Mutating a nanobody against a bacterial HIT domain-containing protein

The target, a bacterial HIT domain-containing protein: MKEDCIFCKIAAGEIPSKTIYEDEEFRVILDISPAVKGHALIIPKDHYANLFELPEALAVKVMILARKLAAHMKEVLQCDGFNLVQNNGKAAGQTVFHFHMHLIPRFENDGNQDRLCWNQLEVSPEEMEEICSKLKLKEE

The starting nanobody, numbered sequentially along its chain: EVQLVESGGGLVQAGGSLRLSCAASGSTSNIAIMGWYRQAPGKQRVVVASIWRDGDAAYSNSVKGRFTISRDNAKNTVYLQMNSLKPEDTAVYYCWLLTRNYEQYWGQGTQVTVSS

Modelled complex:
Amino acid sequence: MKEDCIFCKIAAGEIPSKTIYEDEEFRVILDISPAVKGHALIIPKDHYANLFELPEALAVKVMILARKLAAHMKEVLQCDGFNLVQNNGKAAGQTVFHFHMHLIPRFENDGNQDRLCWNQLEVSPEEMEEICSKLKLKEE
Amino acid sequence: EVQLVESGGGLVQAGGSLRLSCAASGSTSNIAIMGWYRQAPGKQRVVVASIWRDGDAAYSNSVKGRFTISRDNAKNTVYLQMNSLKPEDTAVYYCWLLTRNYEQYWGQGTQVTVSS
Repeated sequence: MKEDCIFCKIAAGEIPSKTIYEDEEFRVILDISPAVKGHALIIPKDHYANLFELPEALAVKVMILARKLAAHMKEVLQCDGFNLVQNNGKAAGQTVFHFHMHLIPRFENDGNQDRLCWNQLEVSPEEMEEICSKLKLKEE
Repeated sequence: EVQLVESGGGLVQAGGSLRLSCAASGSTSNIAIMGWYRQAPGKQRVVVASIWRDGDAAYSNSVKGRFTISRDNAKNTVYLQMNSLKPEDTAVYYCWLLTRNYEQYWGQGTQVTVSS
């Protein structure tokens, strides 16, 4: 059991968790290192390292589930805001390489107002146009 | 770089009691959950009981009401009080913990044998 994915085992129920929702495809747990009370993780039961490995059908289902859970948590916790965070790769802060989506209820004075912030970049009009051209998808 | 050492196993008659203990050493500052798994002959290793740093505990259905888990955070030690033991409780019992970084550590196991 040494090289196995920890989130595979948590999603399968082989490792204890505070589970708030479960179906055949997902387990939703409270994060053991929460940013706020109610910080949850949506974890698929099958192993996908990141968003790029996640099947389209599951990508649709995870967003639908996230919306449903966020609405429920908003009613129960009376939070003032909500973050959905999904990190892909070490540079984006992913530390466990099994796809998971954070559900983070936010409160006006939760002490995390500077979380999920970045410095704004100044980009010239020429750079903006160049980036736009490079990123334009063919079917646009 | 966490080491777990179990003690307290042994042979006991049905209806008897045992108390297991497990001490964690090494890099212990990040421990979130401690607990006990067991593996009966020919079966998979399964969770018996777990306890969070704040004392919140959970039990498998097969041991509820008979087993009690507790922990001493100052000593990084977890205990399993096993009462009303049955022959089906016979297994190797493994101490286990999970860190806040989602890392697992296992003890080497201690045999518990319940005779009828």

All the structures and binding effects here come from computation, not from experiment.

Step 1. There is reason to expect that Y to D at position 102, in the binder's CDR3, makes binding much weaker. Y102 lies against the target's I6, F7, I10 and I32, and hydrogen bonds to its D31 and the backbone of its I32. With aspartate, the model cannot place the binder reliably. A short, negative side chain probably suits neither those greasy residues nor the acidic D31. The starting design remains the current lead.

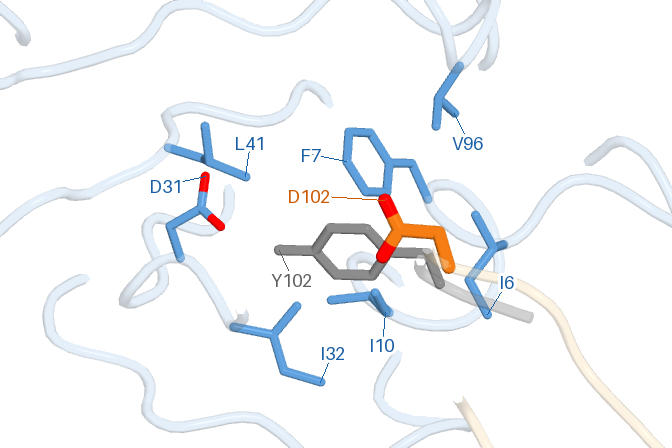
Y to D at position 102, with the old side chain in gray, the new one in orange and target residues, including I6, F7, I10, D31 and I32, in blue. Each close-up shows one of several predicted models, with close polar atoms joined by dashes; a bond that most other predictions lack is treated as absent in the text.

Step 2. With L to M at position 98 and Y to I at position 102, both in CDR3, predicted affinity holds about steady. L98 rests on the target's I6 and I32, whereas M98 meets its I15. I102 keeps only the contact with I6, and the binder's I33 gains one with the target's P16. Perhaps this hydrophobic repacking makes up for the tyrosine's lost contacts, though we cannot separate the two mutations. Neither is kept.

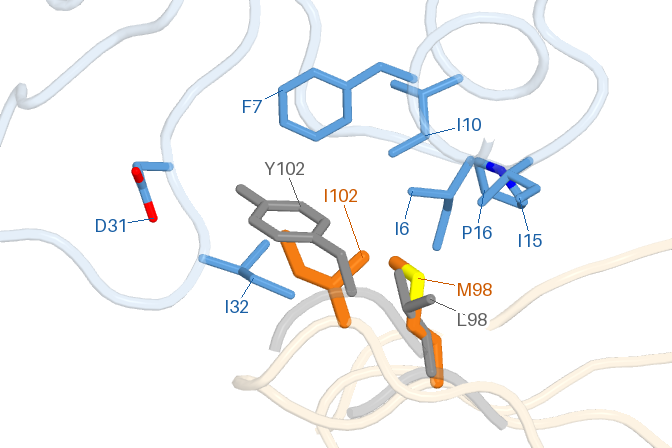
L to M at position 98 and Y to I at position 102, with target I6, I15, P16 and I32.

Step 3. The sequence containing D to T at position 56 and Y to G at position 102 is predicted to bind far more loosely than the current lead. D56, in CDR2, forms a salt bridge with the target's K18, which neutral threonine cannot do, and glycine has no side chain to stand in for the tyrosine. No trustworthy complex emerges, and either loss could be responsible.

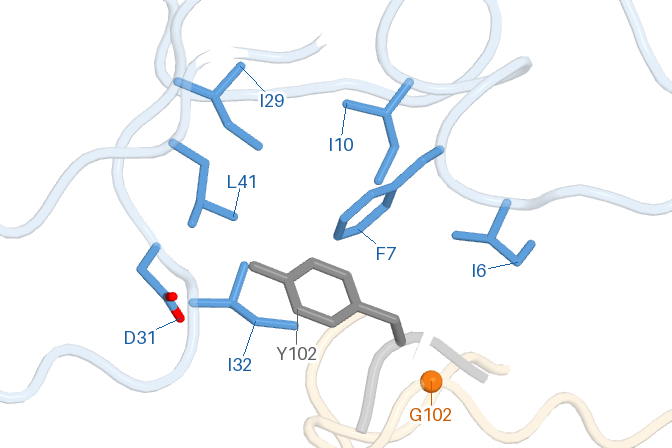
Y to G at position 102, with target I6, F7, I10, D31 and I32.

Step 4. Per the model, binding after L to Q at position 98 and Y to D at position 102 moves sharply downward. Two side chains that cover the target's I6 and I32 become polar, and the binder's placement is uncertain. The aspartate does this much alone, so we learn little about the glutamine.

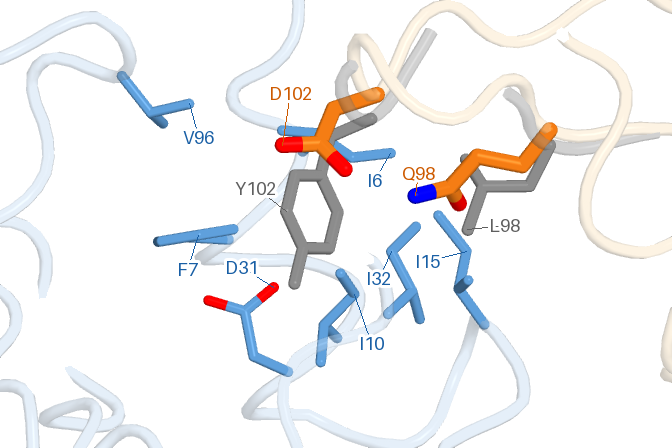
L to Q at position 98 and Y to D at position 102, laid onto the earlier design's pose, with target I6, F7, D31 and I32.

Step 5. We can expect that R to L at position 100, in CDR3, makes binding neither stronger nor weaker. R100 hydrogen bonds to the target's S33 through its own backbone, and L100 does the same. A main-chain bond needs no particular side chain, which probably explains the tolerance. The current lead keeps its arginine.

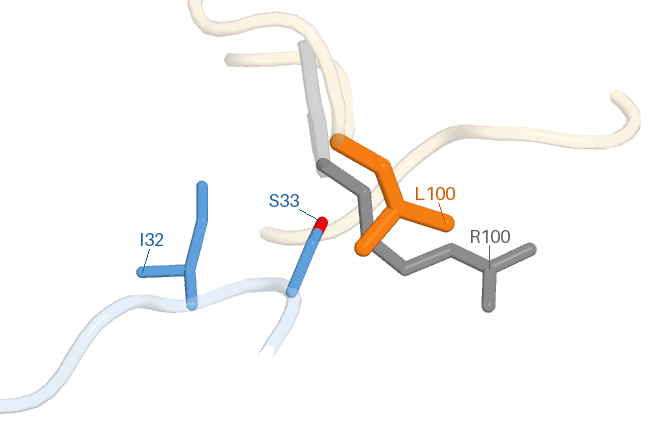
R to L at position 100, with target I32 and S33.

Step 6. With L to F at position 98 and Y to H at position 102, predicted affinity falls a long way. The model finds no convincing arrangement to replace the old contacts around the target's I6 and I32. Histidine keeps a ring but is shorter and more polar than tyrosine, while phenylalanine is bulkier than leucine. Either could spoil the fit.

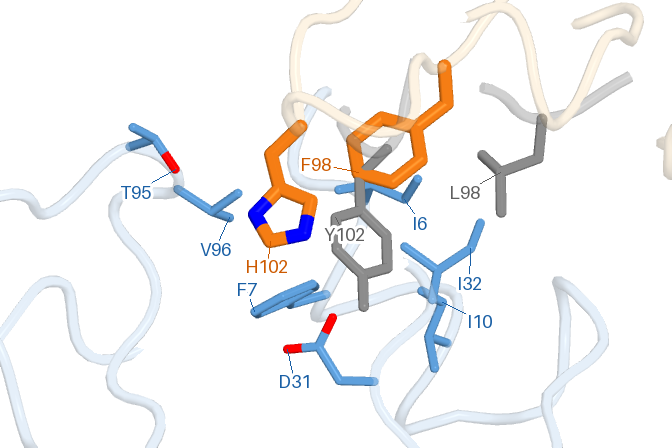
L to F at position 98 and Y to H at position 102, with target I6, F7, I10, D31 and I32.

Step 7. The sequence containing Q to K at position 104, in CDR3, is predicted to bind more loosely. Q104 leans on the target's I6. K104 instead hydrogen bonds to the backbone of the target's D4, and the binder's Y102 loses touch with I6 and I10. The new bond seems a poor trade for that packing, and a positive charge may be unwelcome near the target's K9. We stay with the starting design.

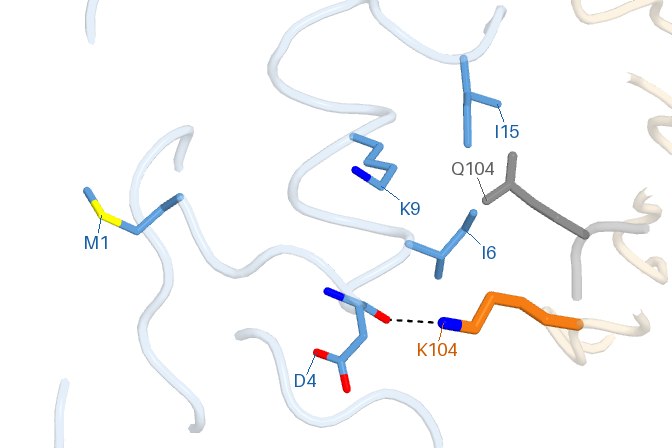
Q to K at position 104, with target D4, I6, K9 and I15.

Step 8. In the model, binding after L to R at position 98 and Y to F at position 102 moves steeply downward, and the binding geometry is left in doubt. Arginine brings a charge to where leucine meets the target's I6 and I32. Phenylalanine keeps the tyrosine's ring but lacks its hydrogen-bonding hydroxyl. Because the two come together, we cannot say what the hydroxyl alone is worth.

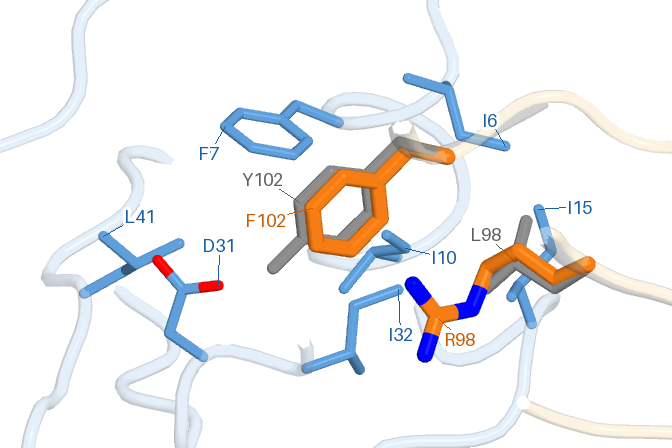
L to R at position 98 and Y to F at position 102, laid onto the earlier design's pose, with target I6, D31 and I32.

Step 9. There is reason to expect that Y to D at position 102 with Q to S at position 104 makes binding much weaker. Both original residues touch the target's I6, and with these shorter, polar replacements the complex cannot be modelled with confidence. Serine evidently does not rescue the aspartate, and its own effect stays hidden.

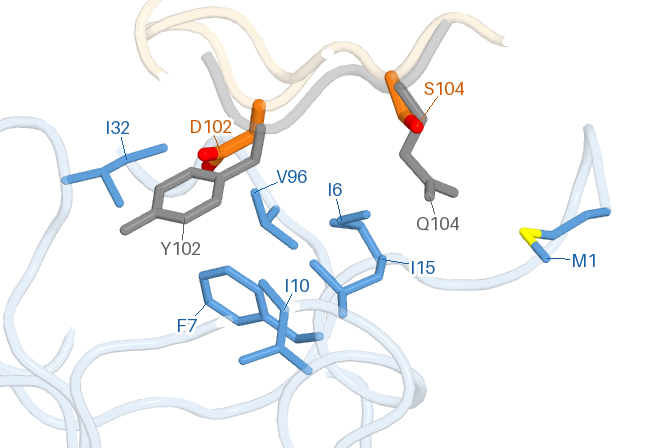
Y to D at position 102 and Q to S at position 104, laid onto the earlier design's pose, with target I6, F7, I10 and I32.

Step 10. With I to L at position 33, in the binder's CDR1, computed affinity is essentially unchanged. The isoleucine only grazes the target's P16 and I32, and the leucine grazes its I15 and P16. Exchanging similar hydrophobic side chains at so light a contact plausibly matters little. The isoleucine stays.

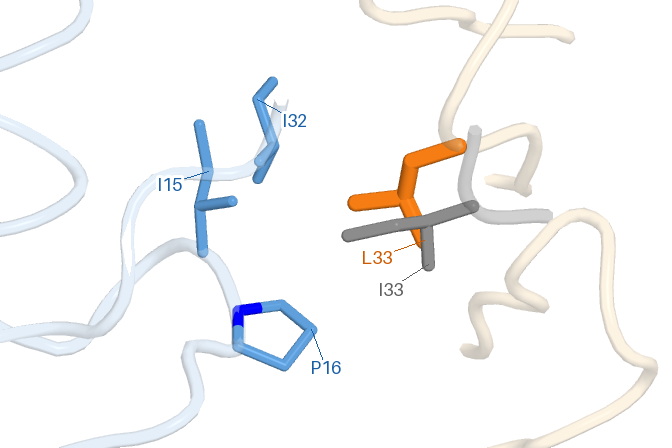
I to L at binder position 33, with target I15, P16 and I32.

Step 11. The sequence containing Y to S at position 102 is predicted to bind far more loosely, and its position on the target is unresolved. Serine has a hydroxyl, but presumably cannot reach the tyrosine's hydrogen-bonding partners or cover the target's I6, F7 and I10. Since serine is neutral, the trouble at this position appears to go beyond charge.

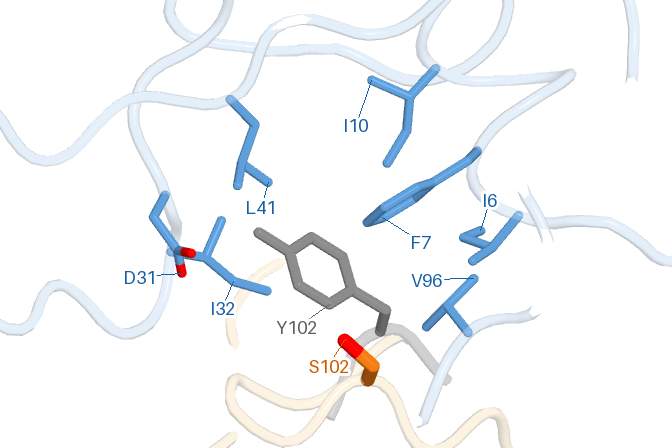
Y to S at position 102, with target I6, F7, I10, D31 and I32.

Step 12. Per the model, binding after I to L at position 33 and L to Y at position 98 moves downward. The binder's L33 brushes only the target's P16, while Y98 meets the same I6 and I32 as the leucine it replaces. The mutation at 33 is neutral alone, so suspicion falls on Y98. Its larger ring may fit less comfortably, but the contacts do not show why. Both are set aside.

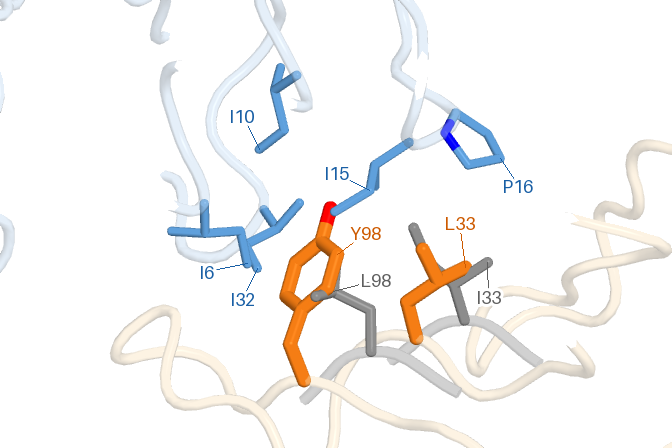
I to L at position 33 and L to Y at position 98, with target I6, P16 and I32.

Step 13. We can expect that Y to M at position 102 with Q to I at position 104 makes binding much weaker. Both newcomers are hydrophobic, like the target's I6 that the old residues share, yet the model settles on no dependable placement. Methionine cannot reproduce the tyrosine's flat ring or its hydroxyl, though the isoleucine may contribute too. Greasiness alone seems insufficient.

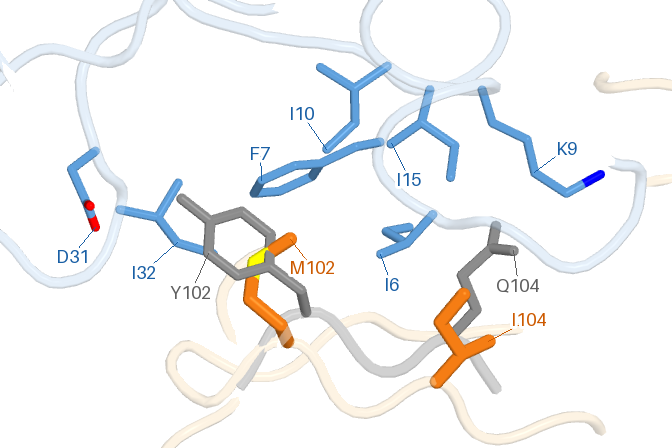
Y to M at position 102 and Q to I at position 104, with target I6, F7, I10, D31 and I32.

Step 14. With A to G at position 32, in the binder's CDR1, predicted affinity rises. The alanine makes only glancing contact with the target's I32, and the glycine makes no lasting contact at all, so the contacts do not explain the gain. Glycine may let the loop adopt a more favorable shape. This variant becomes the current lead.

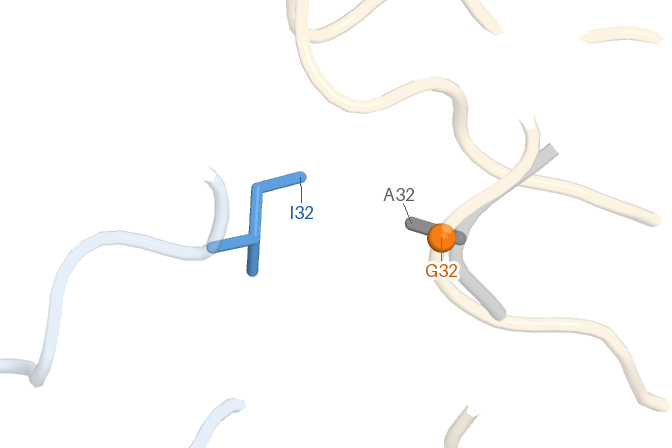
A to G at binder position 32, with target I32.

Step 15. The sequence containing A to E at position 58 and Q to E at position 104 is predicted to bind more tightly than the current lead. A58, in CDR2, has no consistent partner, but E58 forms a salt bridge with the target's K18. Q104 touches the target's I6 and I15 in the current lead; E104 keeps I6 and adds a salt bridge with K9. Each acid thus finds a lysine. That fits the predicted loss with lysine at 104, although we cannot divide the credit. Both mutations join G32 in the new current lead.

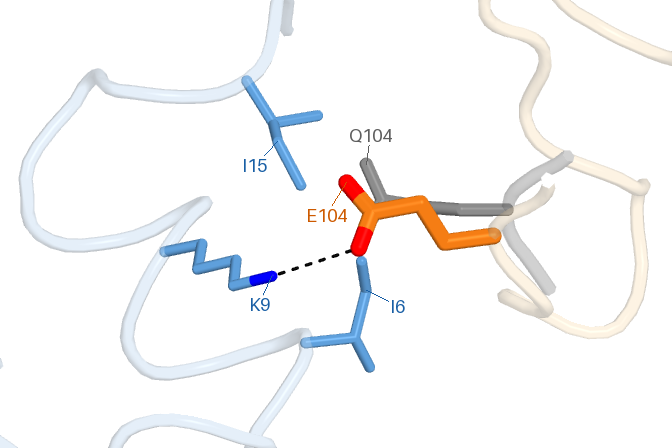
Q to E at position 104, with target I6, K9 and I15.

Step 16. In the model, binding after Y to A at position 102 moves far downward from the current lead. Alanine retains only the target's I6, giving up F7, I10, D31, I32 and both hydrogen bonds. The binder's R100 trades packing against the target's S33 for a backbone hydrogen bond, and E104 picks up the target's I15, but these do not compensate. Even with the added salt bridges, a methyl group appears too small for this site. The tyrosine stays.

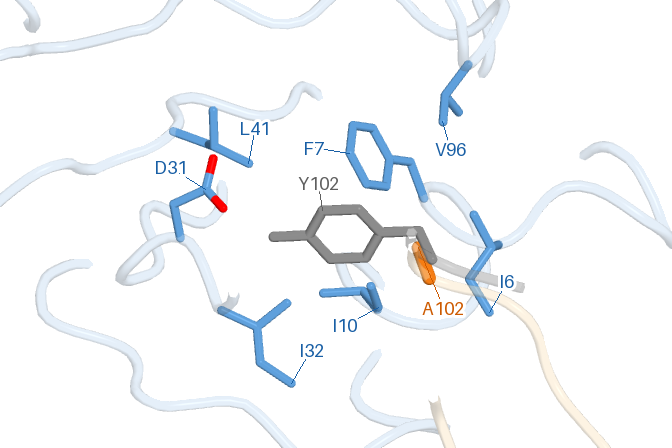
Y to A at position 102, with target I6, F7, I10, D31, I32 and L41.

Step 17. There is reason to expect that T to N at position 99, in CDR3, leaves binding about where it is. Both small polar residues merely skim the target's I32, so there is probably little to gain or lose. The current lead is unchanged.

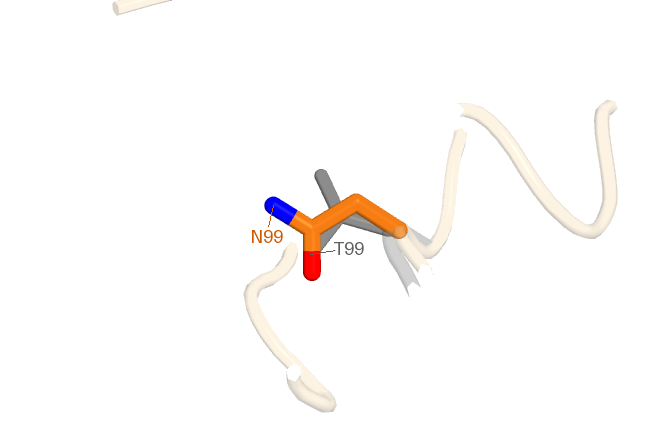
T to N at position 99, with no target residue close enough to be drawn.

Step 18. With A to L at position 57 and T to N at position 99, predicted affinity rises above that of the current lead. Position 57, in CDR2, has no persistent target contact before or after, and 99 still just skims the target's I32. Elsewhere, the binder's R100 gains a hydrogen bond to the backbone of that I32, while its S50 loses contact with the target's P16. Since N99 alone is neutral, the gain points to L57 or to the pairing, presumably through an indirect adjustment. Both are carried forward.

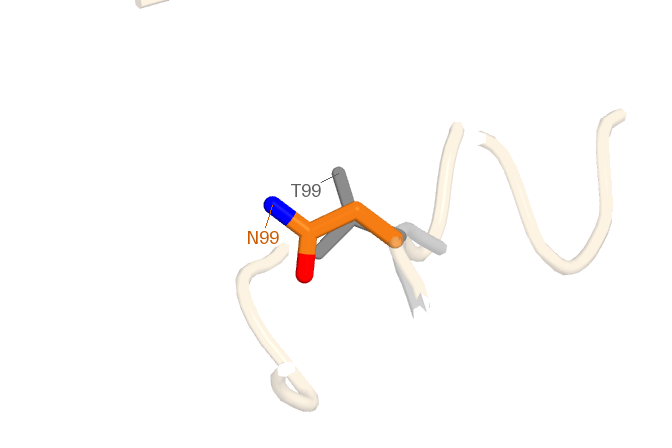
T to N at position 99, with no target residue near enough to appear.

This last variant is the best overall, carrying G32, L57, E58, N99 and E104. It has a confidently modelled interface and is predicted to bind far better than the starting design.

Its sequence: EVQLVESGGGLVQAGGSLRLSCAASGSTSNIGIMGWYRQAPGKQRVVVASIWRDGDLEYSNSVKGRFTISRDNAKNTVYLQMNSLKPEDTAVYYCWLLNRNYEEYWGQGTQVTVSS

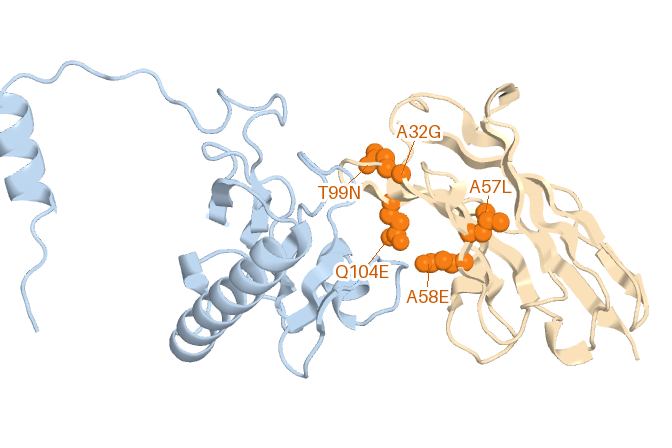
The whole final complex, with the target in pale blue, the binder in pale orange and the side chains that differ from the start as orange spheres.

So what does this target want? The predictions favor hydrophobic cover for its I6, F7, I10 and I32, supplied chiefly by CDR3. Tyrosine at binder position 102 fills that site, reaches the target's L41, and hydrogen bonds to D31 and the I32 backbone. Beside it, a medium-sized aliphatic residue such as L98 is favored. Among replacements at 102, only isoleucine, paired with M98, holds level.

The predictions also favor acids facing the target's lysines: binder D56 and E58 for K18, and E104 for K9. The target's loop from E14 to K18 is held by the binder's Y37, which hydrogen bonds to the E14 backbone, and by V47, W52 and W96, which gather around P16. Those four positions are not varied here. Binder G32 and L57 accompany predicted gains without steady contacts of their own, while positions 33, 99 and 100 tolerate the substitutions tried.

What the predictions discourage is a small or acidic residue at 102, lysine at 104 and, less certainly, a bulky ring at 98.